The chemical problem at this site was how to grip a largely helical surface where greasy side chains lay among glutamines and charged groups. A binder had to cover the former while leaving the latter with hydrogen-bonding partners, whether protein or water. The target was a NifU N-terminal domain-containing protein of the NIF iron-sulfur cluster assembly system, from candidate-phyla bacteria, and the binder was a nanobody. Nothing here was measured: the structures and the effects on binding were all predictions.

Target sequence: MNNTLYQEELLEHFKYPRNKKAIANPSFESNLDNPSCGDKVQIQGIITNNVITDLGFSGSGCVISQAAASMLTNHCIGKTVDEVMNLTKDDIFALVGIKLGPTRTKCALLSLQVLQEGLAQQRIKKNT

Starting nanobody: EVQLVESGGGLVQAGGSLRLSCVASGITLSGGILAWYRQPPGNERDWVATIGPRGTAYADSVKGRFTVSRDNAKNTLYLQMNSLEPEDTATYYCWDLGNGIWGQGTLVTVSS

Folding the sequences together gives this model.
């Protein structure tokens, strides 16, 4: 292979995803489709005292979107809601570790958007 | 150029009121989640308020004093701040989650 170590890690997360599972009685649930690449990602999680204690994802799509969801959920368990809401696209690019074109960039960012929307909606639910 | 521009900050006495505006240019504000954050001098950025299709939410420190709203015709997010306290002194930022962009900030200083 003429691939980098990051491309091997990305394929490994696709083949052996972390946190590809359902969450019983989740604190939040969120899903989005990416019309550009046809990917679908759902994320569920449990929040205790502003800390994300568990995450699970499901969905279908390309290698990039599924691997990014595996990497992101693995990265965010144990973090506070505020830490996760402060994540940026550059943080996702660092996790994925390879340069992506515009279409693949949208695939890589889908799970971040799904997670952050779910957390923001959970904030609204708690205040309503 | 795509940007969010906050305005309406300034110096105000404790107990006073200010209304902050966040105008999107080069892009339409997302129909989804928008938020206000603030960064007190020498501290990390703190969440203030969120508005989305299903409602609003506020940090405990501002509940009952601050109100977030939006005007889609003006492409603008607002933060009405009443009963201001010196602890509200910070640079206030707007955030558009759906578009993934932050504003540059507007300074609010509350004097006793």

Numbering runs sequentially along each chain and follows no antibody scheme. At the outset, the binder's I33 in CDR1 rested on target A120, while framework residues Y37 and W47 met target R123. In CDR2, T50 and A57 lay against target I124, and in CDR3, W95 and L97 covered target M85, Q116 and E117. Each design was built on the best one so far, the parent, and compared with it.

## Design 1: positions 54 and 58

We begin in CDR2, with R to L at position 54 and Y to S at position 58. Predicted affinity was severely compromised. R54 had grazed target Q121 and I124, and Y58 had grazed target N127. The variant had no reliable docking arrangement, and those faint contacts did not reveal which change was responsible.

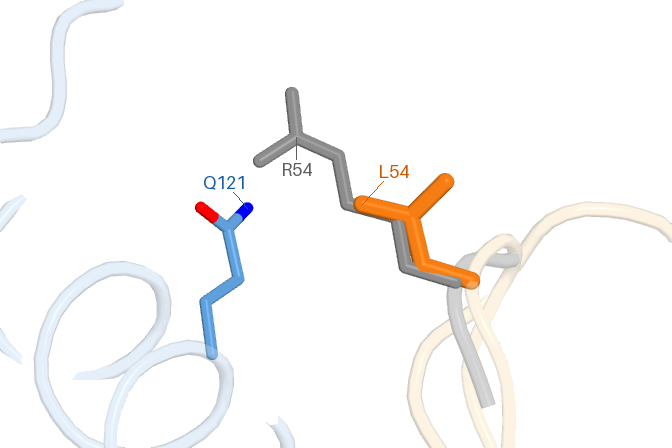
R to L at position 54, overlaid on the parent's pose near target Q121, with the old side chain gray, the new one orange and target residues blue. Only one of the repeated predictions is pictured each time, with dashes for its possible hydrogen bonds; only those that persist from model to model count as bonds in the text.

## Design 2: position 55

The variant with G to S at position 55, modelled with the target, seemed a far weaker binder. This CDR2 glycine had only brushed target I124, yet with serine no dependable pose emerged. Glycine allows backbone angles that other residues resist, so the loop may have needed that freedom.

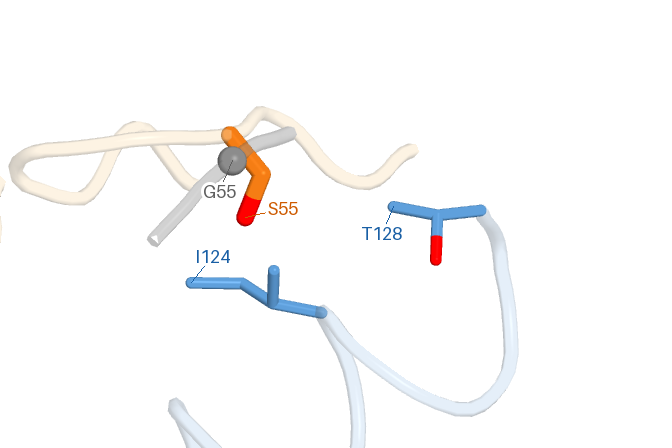
G to S at position 55, with target I124 and T128.

## Design 3: position 100

When G to Q at position 100 went into CDR3, predicted affinity rose. Glycine had made no consistent contact, whereas glutamine reached lightly to target L112, Q113 and Q116. A long, neutral amide plausibly suited this glutamine-rich edge. This design became the parent.

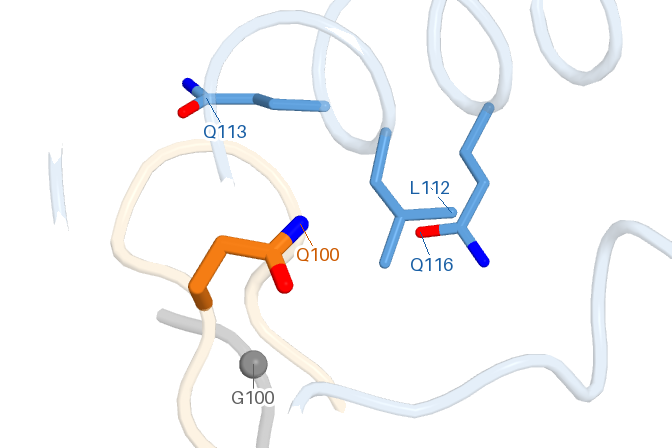
G to Q at position 100, with target L112, Q113 and Q116.

## Design 4: position 50

With T to N at position 50, the modelled complex was likely much looser than the parent's. Threonine had packed from CDR2 against target I124, while asparagine merely skimmed target A120 and R123. Elsewhere, binder K63 and the Q100 backbone gained hydrogen bonds to target N127 and K89, respectively, and the Y58 backbone lost its bond to N127. In this setting, the amide apparently gave up packing without finding a partner.

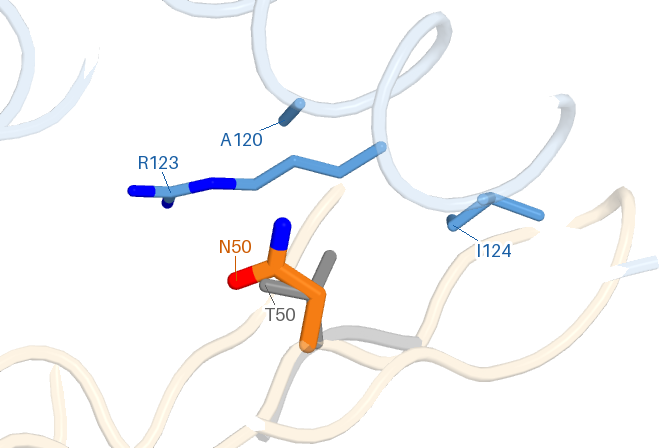
T to N at position 50, with target A120, R123 and I124.

## Design 5: positions 51 and 97

For I to F at position 51 with L to G at position 97, computed affinity was badly impaired. In CDR2, phenylalanine lost isoleucine's faint touch on target I124. In CDR3, leucine had packed against target Q113, Q116 and E117, but glycine only grazed Q113 and E117. Binder A57 also left target R123, although Y37 and K63 gained contacts. Stripping away the leucine may have left a gap, but either change could have done the damage.

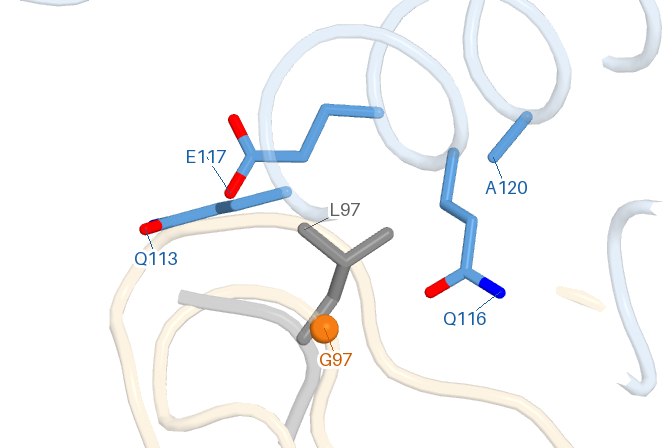
L to G at position 97, with target Q113, Q116, E117 and A120.

## Design 6: position 97

Modelled in the complex, the variant with L to I at position 97 appeared to bind more strongly. Isoleucine kept the packing on target Q116 and E117 but not Q113. Binder Y37 regained a hydrogen bond to target R123, while I33's packing on A120 and the Y58 backbone bond to N127 disappeared. Branching nearer the backbone may have seated CDR3 better, though this mixed exchange did not settle the reason. The isoleucine was carried forward.

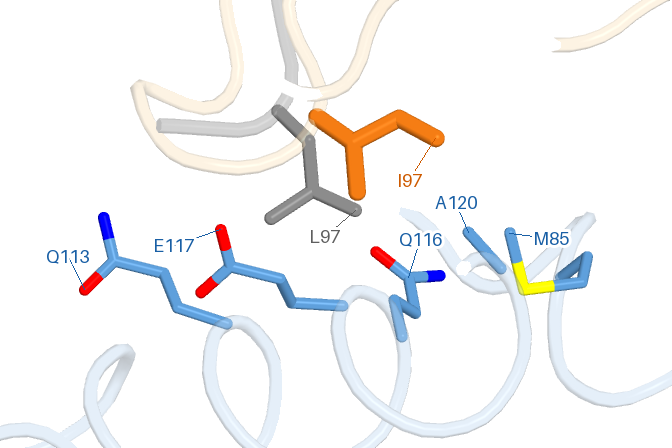
L to I at position 97, with target M85, Q113, Q116, E117 and A120.

## Design 7: position 56

With T to S at position 56 introduced, predicted affinity held roughly steady. Both residues barely reached target I124 and N127 from CDR2, suggesting that threonine's methyl group contributed little. The parent was kept.

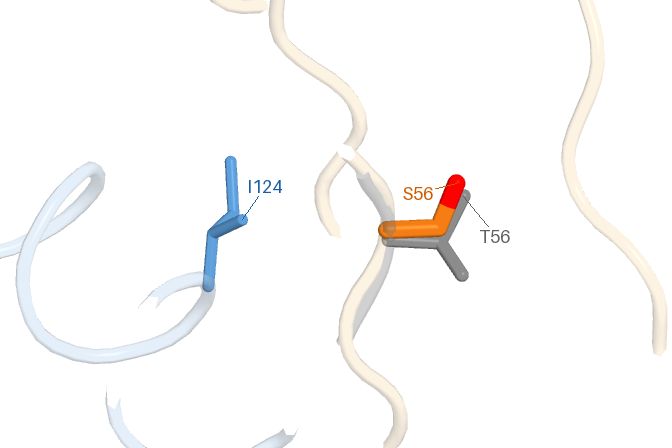
T to S at position 56, with target I124.

## Design 8: positions 50 and 98

Combining T to N at position 50 with G to R at position 98 gave a complex predicted to be tighter than the parent's. This time asparagine kept the packing on target I124 and hydrogen-bonded to the backbone of A120. In CDR3, arginine preserved glycine's backbone bond to target Q113, packed on L32 and E117, and formed a salt bridge with E117. Binder I33 gained a backbone bond to E117 and returned to A120.

Notice that asparagine had fared poorly in an earlier parent. Its value probably depended on its surroundings, and neither change could take sole credit here. Both passed into the new parent.

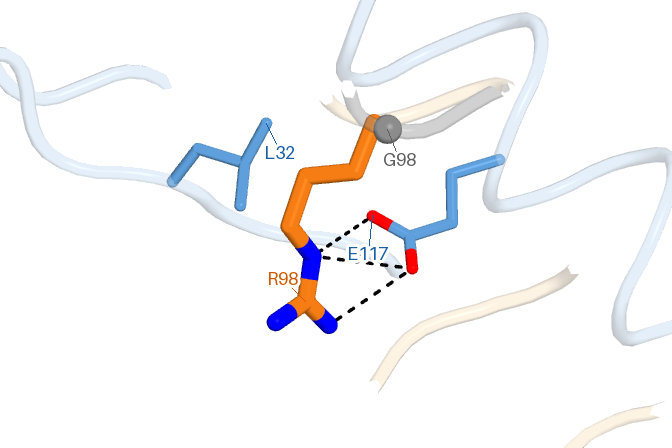
G to R at position 98, with target L32 and E117.

## Design 9: positions 54 and 97

Predicted affinity for R to W at position 54 with I to F at position 97 was sharply reduced. R54 had just touched target I124, and I97 had packed on Q116 and E117. With the aromatic replacements, no convincing pose was found. Crowding was a possible cause, though it could not be assigned to either ring.

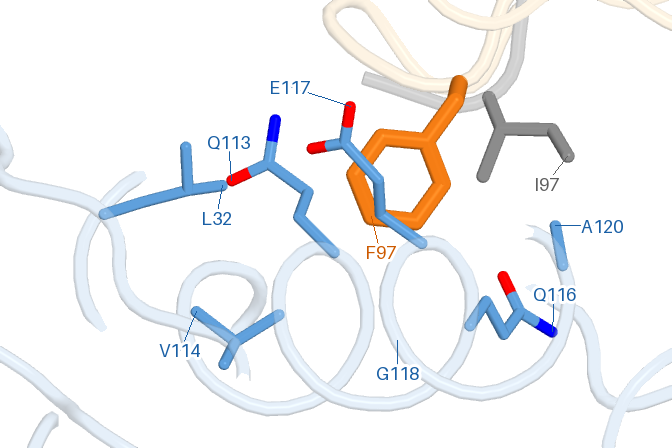
I to F at position 97, overlaid on the parent's pose near target Q113, Q116, E117 and A120.

## Design 10: positions 51 and 97

The variant with I to L at both positions 51 and 97 looked, in the model, like a much weaker binder. L51 lost the slight contact with target I124, while L97 still packed on Q116 and E117. Hydrogen bonds vanished from binder I33 to E117, Y37 to R123, and N50 to A120. Even swapping isomers seemed able to shift the wider interface. That agreed with the earlier preference for I97, although position 51 may have shared the blame.

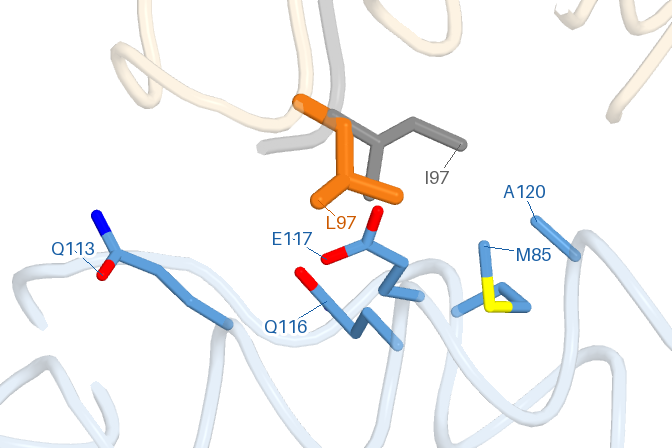
I to L at position 97, with target M85, Q113, Q116, E117 and A120.

## Design 11: position 52

Putting G to V at position 52 into CDR2 made predicted affinity fall steeply. Valine packed on target I124, which glycine had barely reached. But binder I33 exchanged its backbone bond to E117 for packing and left A120, while N50 switched its hydrogen bond from A120 to R123. The added bulk probably pushed its neighbours out of register with the helix.

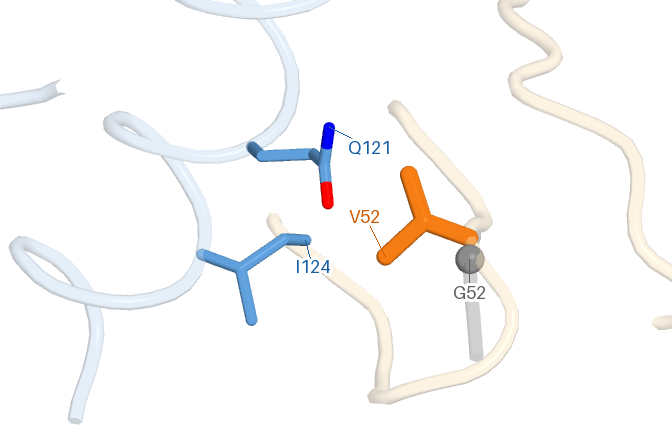
G to V at position 52, with target Q121 and I124.

## Design 12: position 52

The complex bearing G to W at position 52 was expected to be far looser than the parent's. Where glycine had sat lightly beside target I124, tryptophan left no credible pose. As with valine, the likely lesson was a lack of room.

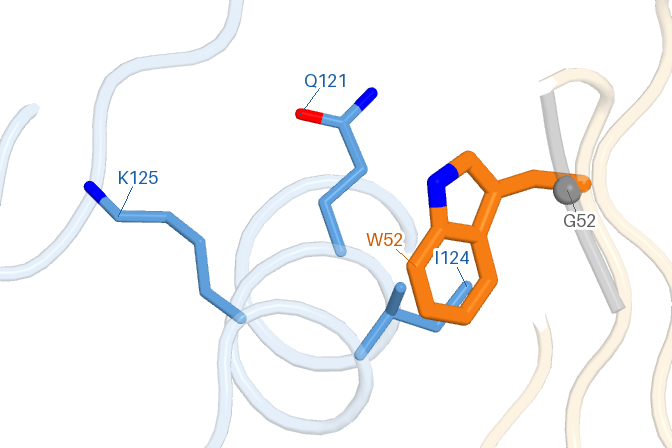
G to W at position 52, overlaid on the parent's pose near target Q121, I124 and K125.

## Design 13: positions 57 and 98

For A to E at position 57 with R to S at position 98, modelled affinity was heavily compromised. A57 had nestled against target R123 and I124, and R98 had bridged to E117. The variant could not be placed with confidence. Forcing a charge into a snug spot or removing the salt bridge might each have contributed.

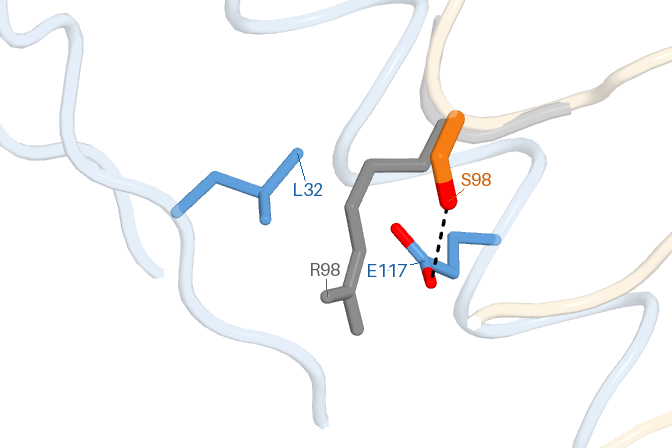
R to S at position 98, with target L32 and E117.

## Design 14: positions 52 and 98

The variant with G to E at position 52 and R to S at position 98 was predicted to bind far more weakly. Glutamate packed on target I124, and binder I33 rearranged as it had with valine. Serine kept the backbone bond to target Q113 and hydrogen-bonded to E117, but lacked arginine's charge and its reach to L32. Both changes were plausible culprits.

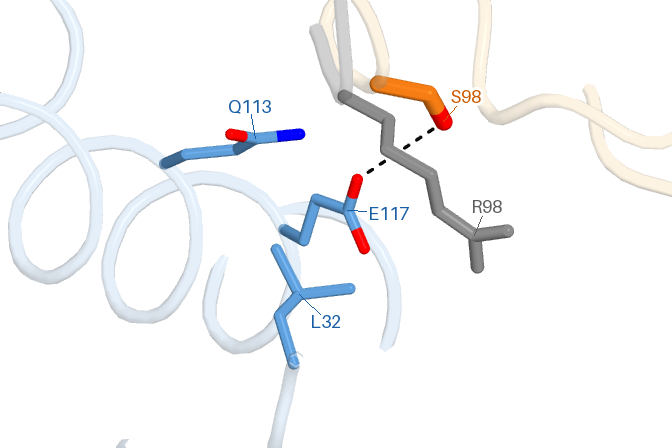
R to S at position 98, with target L32, Q113 and E117.

## Design 15: position 98

When R to K at position 98 went in, computed affinity dropped. Lysine retained the packing on target L32 and E117 and the backbone bond to Q113, but the salt bridge was gone. Binder I33 lost its hold on E117 and A120, and Y37 its bond to R123. Positive charge alone seemed insufficient, perhaps because arginine's broad guanidinium group met the carboxylate better.

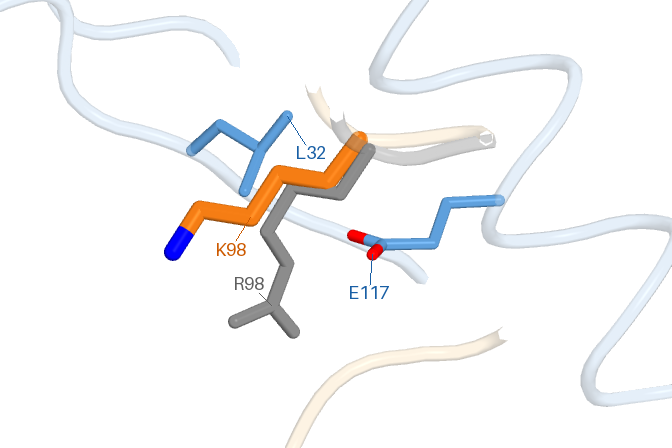
R to K at position 98, with target L32 and E117.

## Design 16: position 97

With I to P at position 97, the predicted complex was much looser than the parent's. Proline packed on target Q116 but no longer on E117. Binder R98 left L32, and I33 and N50 lost their hydrogen bonds to E117 and A120, although Q100 gained packing on L112. Proline's short, constraining ring probably distorted CDR3.

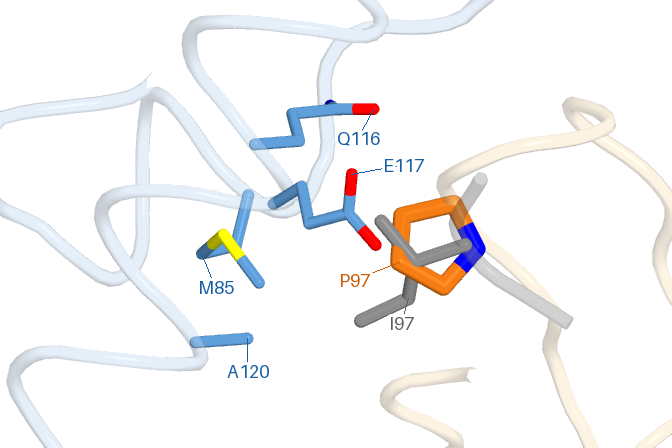
I to P at position 97, with target M85, Q116, E117 and A120.

## What the target asked for

The best was design 8, carrying N50, I97, R98 and Q100. It had a confidently modelled interface and was predicted to bind far better than the starting nanobody.

Final nanobody: EVQLVESGGGLVQAGGSLRLSCVASGITLSGGILAWYRQPPGNERDWVANIGPRGTAYADSVKGRFTVSRDNAKNTLYLQMNSLEPEDTATYYCWDIRNQIWGQGTLVTVSS

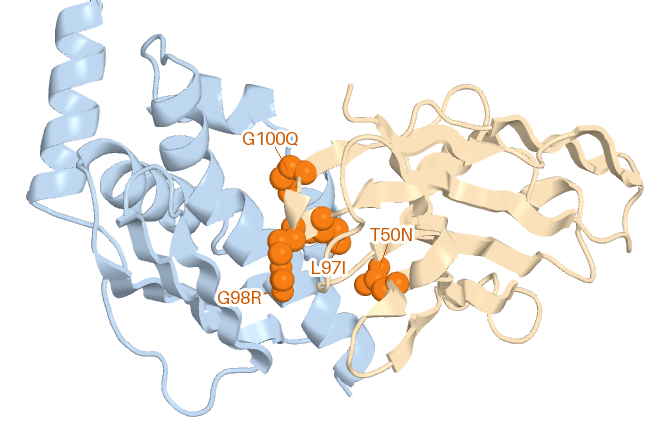
The final complex, with the target pale blue, the binder pale orange and the side chains changed from the start as orange spheres.

In CDR3, the predictions favored isoleucine at 97 against target Q116 and E117, and arginine at 98 lying across L32 and pairing with E117. They also favored glutamine at 100, which in the final model packed on target Q113, hydrogen-bonded to Q116, and bonded through its backbone to K89. Asparagine at 50, between target A120 and I124, was favored only alongside I97 and R98.

The remaining support came from positions never changed: binder I33 along target E117 to I124, Y37 and W47 on R123, and W95 on M85 and Q116. Small A57 rested against target R123 and I124.

The predictions argued against replacing the glycines at 52 and 55, putting proline or leucine at 97, or substituting lysine for R98. Changes at 51, 54, 57 and 58 appeared only in poorly faring pairs, so they warranted caution, while serine at 56 was tolerated. Above all, the models disfavored bulk that gained a local contact while displacing the binder's hydrogen bonds to target E117 and A120.